# Minibinder design against ribosomal silencing factor RsfS

The target is the bacterial ribosomal silencing factor RsfS.

Target sequence: MKNVKNTLNSKHMLSTISNLLSEHHAINITTIDVKQTTSFTDFMLICEGTSQRHIEALVDELIKSPLITVRNKSQNKCKDDLWMVVDCLDVVVHIMHKDARHHYQLEKLWEPI

Starting binder: SRRAEAGLARLEEVIESGGSEEEFIRAFQEAVRVLPGKSEEASFLYLLMPRLYEEWVDKRESQ

Modelled complex:
Amino acid sequence: MKNVKNTLNSKHMLSTISNLLSEHHAINITTIDVKQTTSFTDFMLICEGTSQRHIEALVDELIKSPLITVRNKSQNKCKDDLWMVVDCLDVVVHIMHKDARHHYQLEKLWEPI
Amino acid sequence: SRRAEAGLARLEEVIESGGSEEEFIRAFQEAVRVLPGKSEEASFLYLLMPRLYEEWVDKRESQ
């Protein structure tokens, strides 16, 4: 009960981000609730783009949306595959080429041990 | 800041040794926890996460 208002606000932001990414054809969108693991953010969202250009376009859509606040972003090349991280305050978004996603299986870091 | 330095040093140690998945998760979460909350340092650590994660995975696979 005591975190209901904050949870509803960040879940609304999560839904907004997820819908935007889906509308622009991001693949395999997975969300992970990390509120019990860290105080930095509420959710991790992990998805795939089909190409470097597609991944960059997805990041651009997040940045230009008036509904989404982006604090910072980074571009990483992991074994020549693009991996973008976008810090949207209550949601941290990972947009990866599918090969990087399959190789590193980032979701495991946030699963209960 | 001394706590932050110790947390980052521990994370580096786990990465360099190719520690277990549990060790890496705990070291990463501790490094983030001991930083001032919502700090630029914490944001930077999350933005660098792909590089740190890749380094740890590659180290484990090389063993």

All structures and binding effects described here are computed, not measured.

## 1. F24Y and E61R

Together, F24Y and E61R are predicted to be deleterious. In the starting binder, Phe24 rests against target Leu109 and Glu61 grazes target His103. The variant has no reliable pose, so neither substitution can be singled out. The starting design remains the running best.

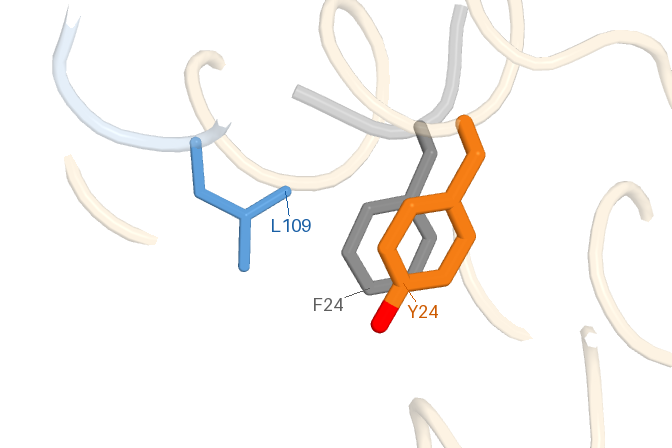
F24Y beside target Leu109, with the old side chain in gray, the new one in orange and target residues in blue. In every panel, a dashed line is a polar contact in that particular model; the text counts only contacts that most of the models share.

## 2. F28Q and L47Q

The variant with F28Q and L47Q comes out behind in the prediction and is dropped. Binder Phe28 packs against target Trp110, while binder Leu47 lies across target Asn72, Lys73, Ser74 and Val85. No dependable complex emerges, plausibly because two hydrophobic contacts turn polar at once.

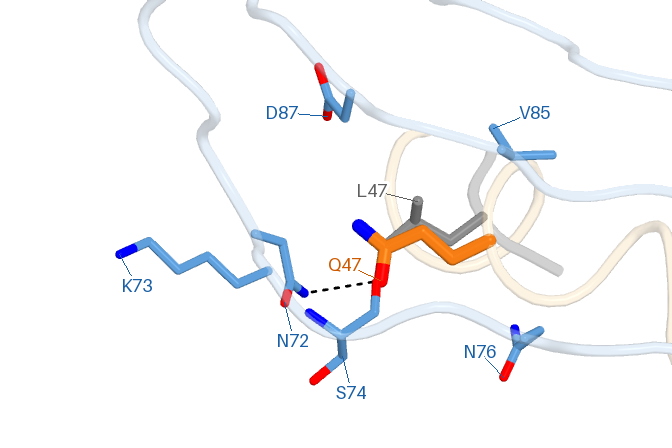
L47Q with target Asn72, Lys73, Ser74 and Val85.

## 3. E21K

E21K is predicted to be neutral and is not kept. Binder Glu21 only brushes target Lys108, whereas the lysine hydrogen-bonds to that residue's backbone and touches target Leu109. Binder Leu47 and Pro50 lose contact with target Ser74 and Asn76, respectively, which may offset the gain.

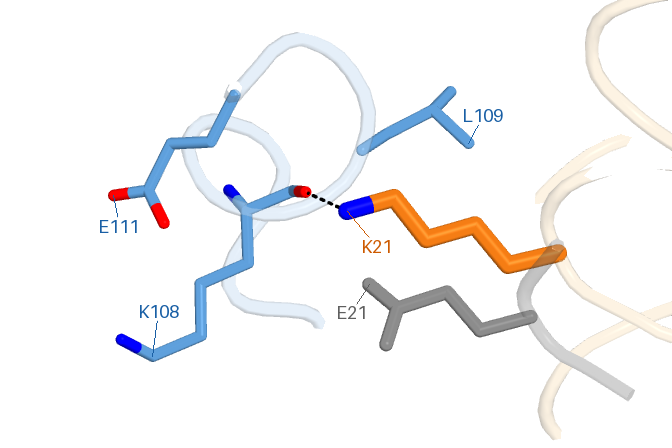
E21K with target Lys108, Leu109 and Glu111.

## 4. A42R and L47N

Computed binding goes down with A42R and L47N, and the pair is discarded. A long, charged side chain replaces binder Ala42, which sits against target Phe40, and a polar one replaces binder Leu47. Either could disturb the packing, but the pose is too uncertain to tell.

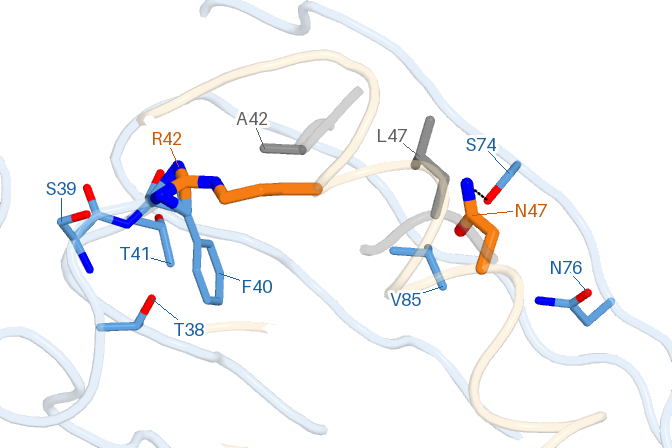
L47N and A42R with target Phe40, Ser74 and Val85.

## 5. Q29Y

Q29Y scores below the running best and is set aside. Binder Gln29, in helix 2, lightly touches target Thr37 and Leu109. The variant cannot be placed with confidence; an aromatic ring may be too bulky here.

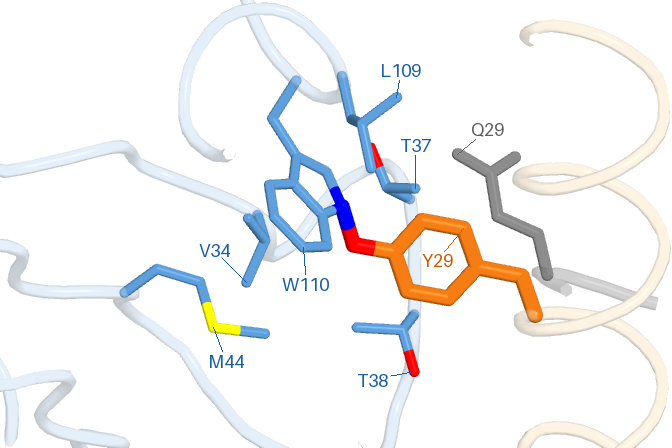
Q29Y with target Thr37, Thr38, Leu109 and Trp110.

## 6. L47K

L47K is predicted to be deleterious and is not adopted. Like glutamine and asparagine at this binder position, lysine yields no trustworthy pose, this time with no second substitution involved. The target strand surface around Val85 seems to prefer leucine's nonpolar side chain.

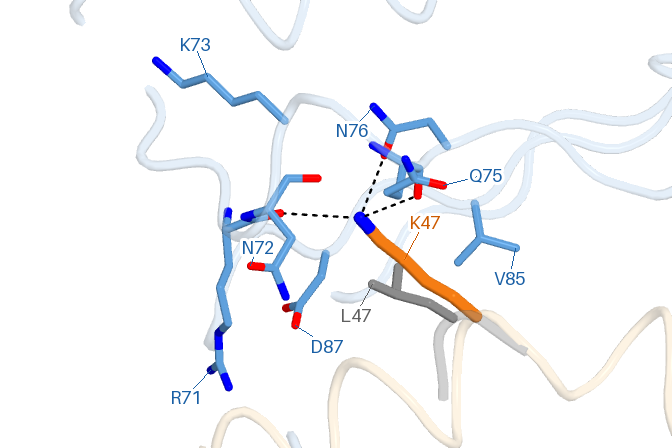
L47K with target Asn72, Lys73, Val85 and Asp87.

## 7. E21D

E21D comes out far ahead in the prediction and becomes the running best. The shorter aspartate gives up the faint contact with target Lys108 and makes no steady one of its own. Elsewhere, binder Leu35 and Lys38 now pack against target Phe40, and the backbone of binder Val32 bonds to target Thr38, although hydrogen bonds from binder Tyr46 and Leu47 are lost. Any benefit appears indirect.

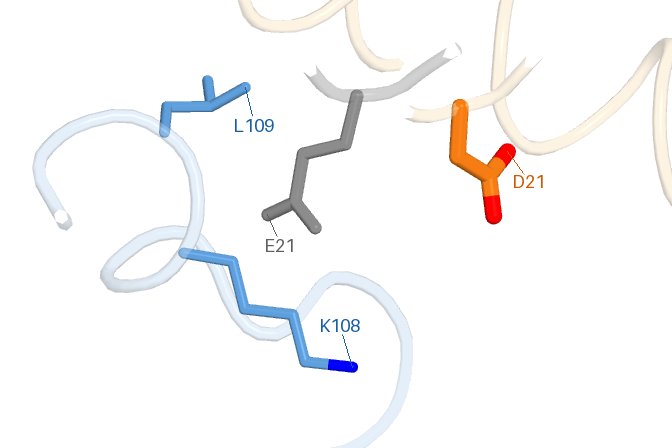
E21D with target Lys108 and Leu109.

## 8. R33N and Y46L

With R33N and Y46L, computed binding drops sharply, so the E21D design stands. Binder Asn33 adds hydrogen bonds to target Thr38 and Ser39, where arginine had little contact. Binder Tyr46, however, reaches target Phe40, Met44, Val92, His94 and Trp110 and hydrogen-bonds to His94, while leucine retains only Phe40 and Val92. Underfilling this pocket is the likelier cause, though it is not tested alone.

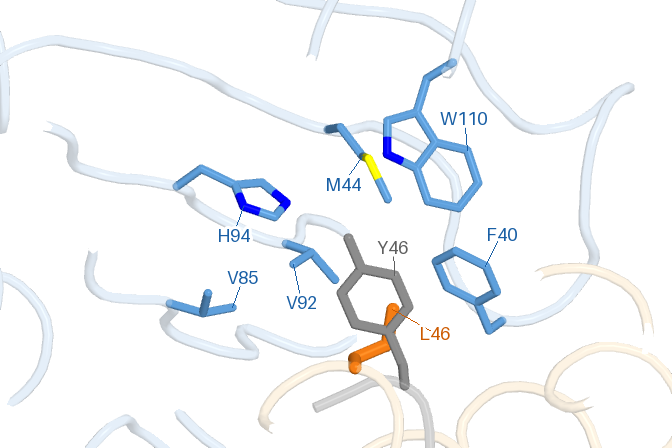
Y46L with target Phe40, Met44, Val92, His94 and Trp110.

## 9. E54I

E54I is predicted to be beneficial and joins E21D in the running best. Binder Glu54, in helix 3, lies against target Cys78 and Tyr104. Isoleucine keeps both contacts and adds target Trp83. A branched hydrocarbon probably suits this aromatic patch better than a carboxylate does.

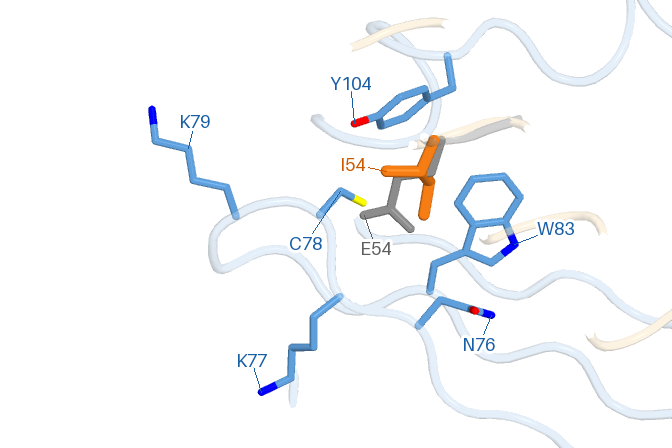
E54I with target Cys78, Trp83 and Tyr104.

## 10. E61A

E61A leaves computed binding about the same and is not carried forward. The hydrogen bond from binder Glu61 to target His103 disappears, and binder Val57 packs against that histidine instead. The bond seems dispensable.

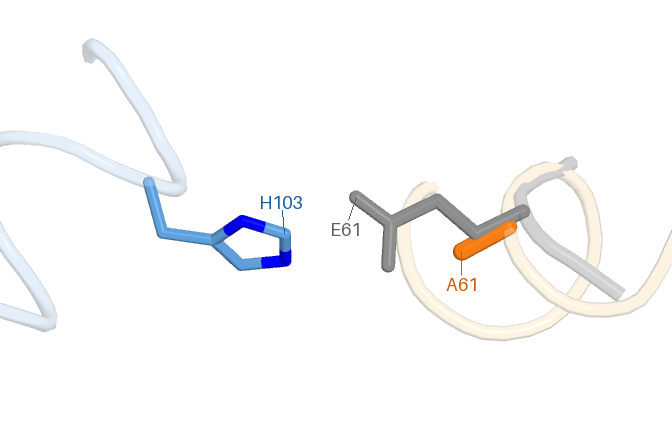
E61A with target His103.

## 11. Y53F and W56F

The combination of Y53F and W56F scores below the running best and is left behind. Without its hydroxyl, binder residue 53 loses a hydrogen bond to the backbone of target Tyr104, as well as contact with target Leu106. Binder residue 56 has no steady target contact in either form. The missing bond may matter, but the pose also shifts, and the substitutions cannot be separated.

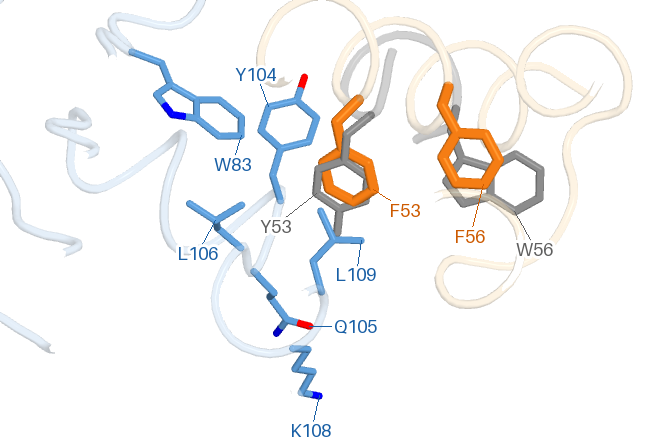
Y53F and W56F with target Tyr104, Leu106 and Leu109.

## 12. K38R and E40N

K38R with E40N is predicted to be strongly deleterious, and neither is retained. Binder Arg38 preserves the lysine's salt bridges to target Asp42 and Asp90 and adds hydrogen bonds. Binder Asn40 has little of the glutamate's contact with target Arg71, and binder Gly37 loses its bond to target Ser39. Removing a negative charge beside Arg71 may be costly, but the contacts do not clearly explain so large a drop.

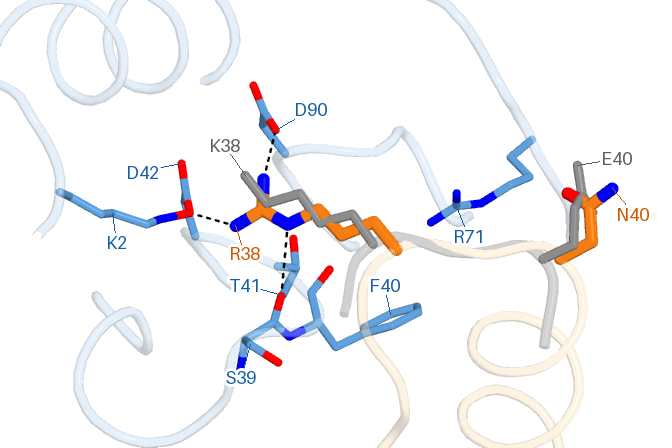
K38R and E40N with target Phe40, Asp42, Arg71 and Asp90.

## 13. E22Q

E22Q falls far behind in the prediction and is dropped. Binder Glu22 packs against the target's last residue, Ile113. Glutamine hardly reaches it, and binder Arg26 loses it too. The glutamate's charge might help position this part of helix 2, though that is speculative.

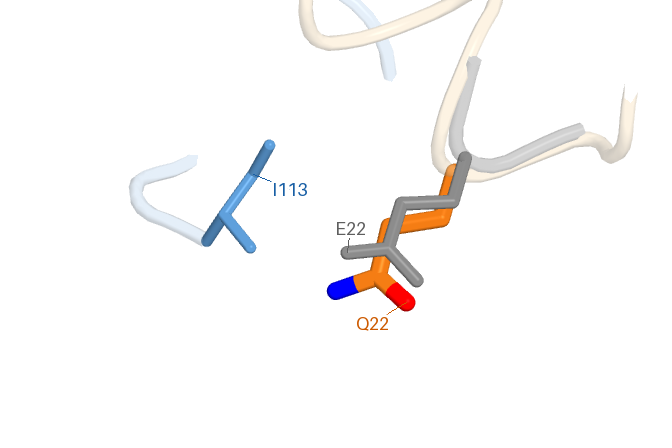
E22Q with target Ile113.

## 14. L35I

Computed binding goes down steeply with L35I, which is not kept. Isoleucine still touches target Phe40, but binder loop residues 35 and 37 both lose their backbone hydrogen bonds to target Ser39. Branching next to the backbone may distort the loop.

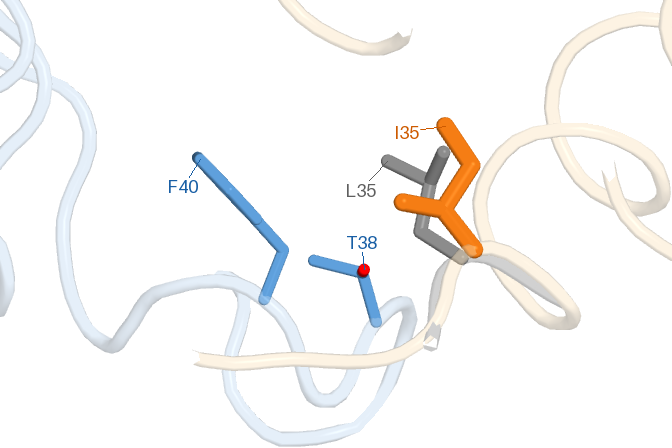
L35I with target Thr38 and Phe40.

## 15. V32Q and A42I

The V32Q and A42I variant scores far below the running best and is discarded. Binder Gln32 still hydrogen-bonds to target Thr38, but lacks valine's backbone bond there and its packing against target Trp110. Binder Ile42 stays on target Phe40, while binder Leu35 leaves it and binder Tyr46 loses target His94. Either larger side chain could be crowding this region.

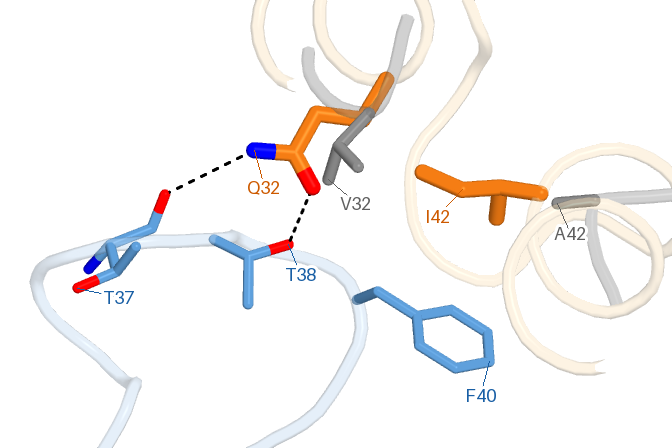
V32Q and A42I with target Thr37, Thr38 and Phe40, the old binder laid onto the new pose.

## 16. D21E and S39T

D21E with S39T comes out ahead in the prediction and becomes the running best. The restored binder Glu21 forms a salt bridge with target Lys108. Binder Thr39, like the serine, only skims target Arg71, but the backbone of neighboring Lys38 gains a hydrogen bond to that arginine. Since aspartate was favored at position 21 earlier, the preference may depend on context, or S39T may supply the gain.

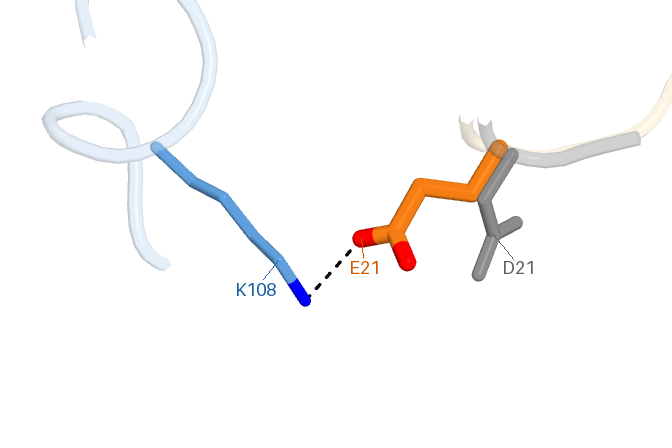
D21E with target Lys108.

## The final design

The overall best is variant 16, which differs from the start by S39T and E54I. It is predicted to bind far better than the starting design, with a confidently modelled interface.

Final binder: SRRAEAGLARLEEVIESGGSEEEFIRAFQEAVRVLPGKTEEASFLYLLMPRLYIEWVDKRESQ

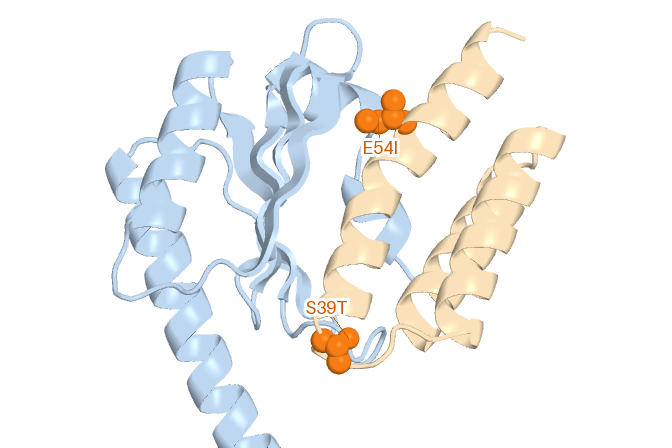
The final complex, with the target in pale blue, the binder in pale orange and the side chains that differ from the start as orange spheres.

## What RsfS wants from a binder

The predictions favor a largely hydrophobic helix 3. Binder Leu47 covers the target strands near Val85, and Ile54 meets target Trp83 and Tyr104. Tyrosines at binder positions 46 and 53 combine packing with hydrogen bonds to target His94 and Tyr104, though both were replaced only in paired substitutions.

In helix 2, the modelled interface uses Phe24, Phe28 and Val32 against target Leu109 and Trp110, and Glu22 beside target Ile113. In the binder loop, it uses Leu35 against target Phe40, backbone bonds to target Ser39, and Lys38 paired with target Asp42 and Asp90. Binder positions 21 and 61 appear more tolerant.

The predictions argue against polar or charged residues at binder position 47, tyrosine at 29, glutamine at 22 and isoleucine at 35. Less certainly, they discourage enlarging Ala42 or shrinking Tyr46. Extra hydrogen bonds do not ensure better computed binding when existing packing is lost.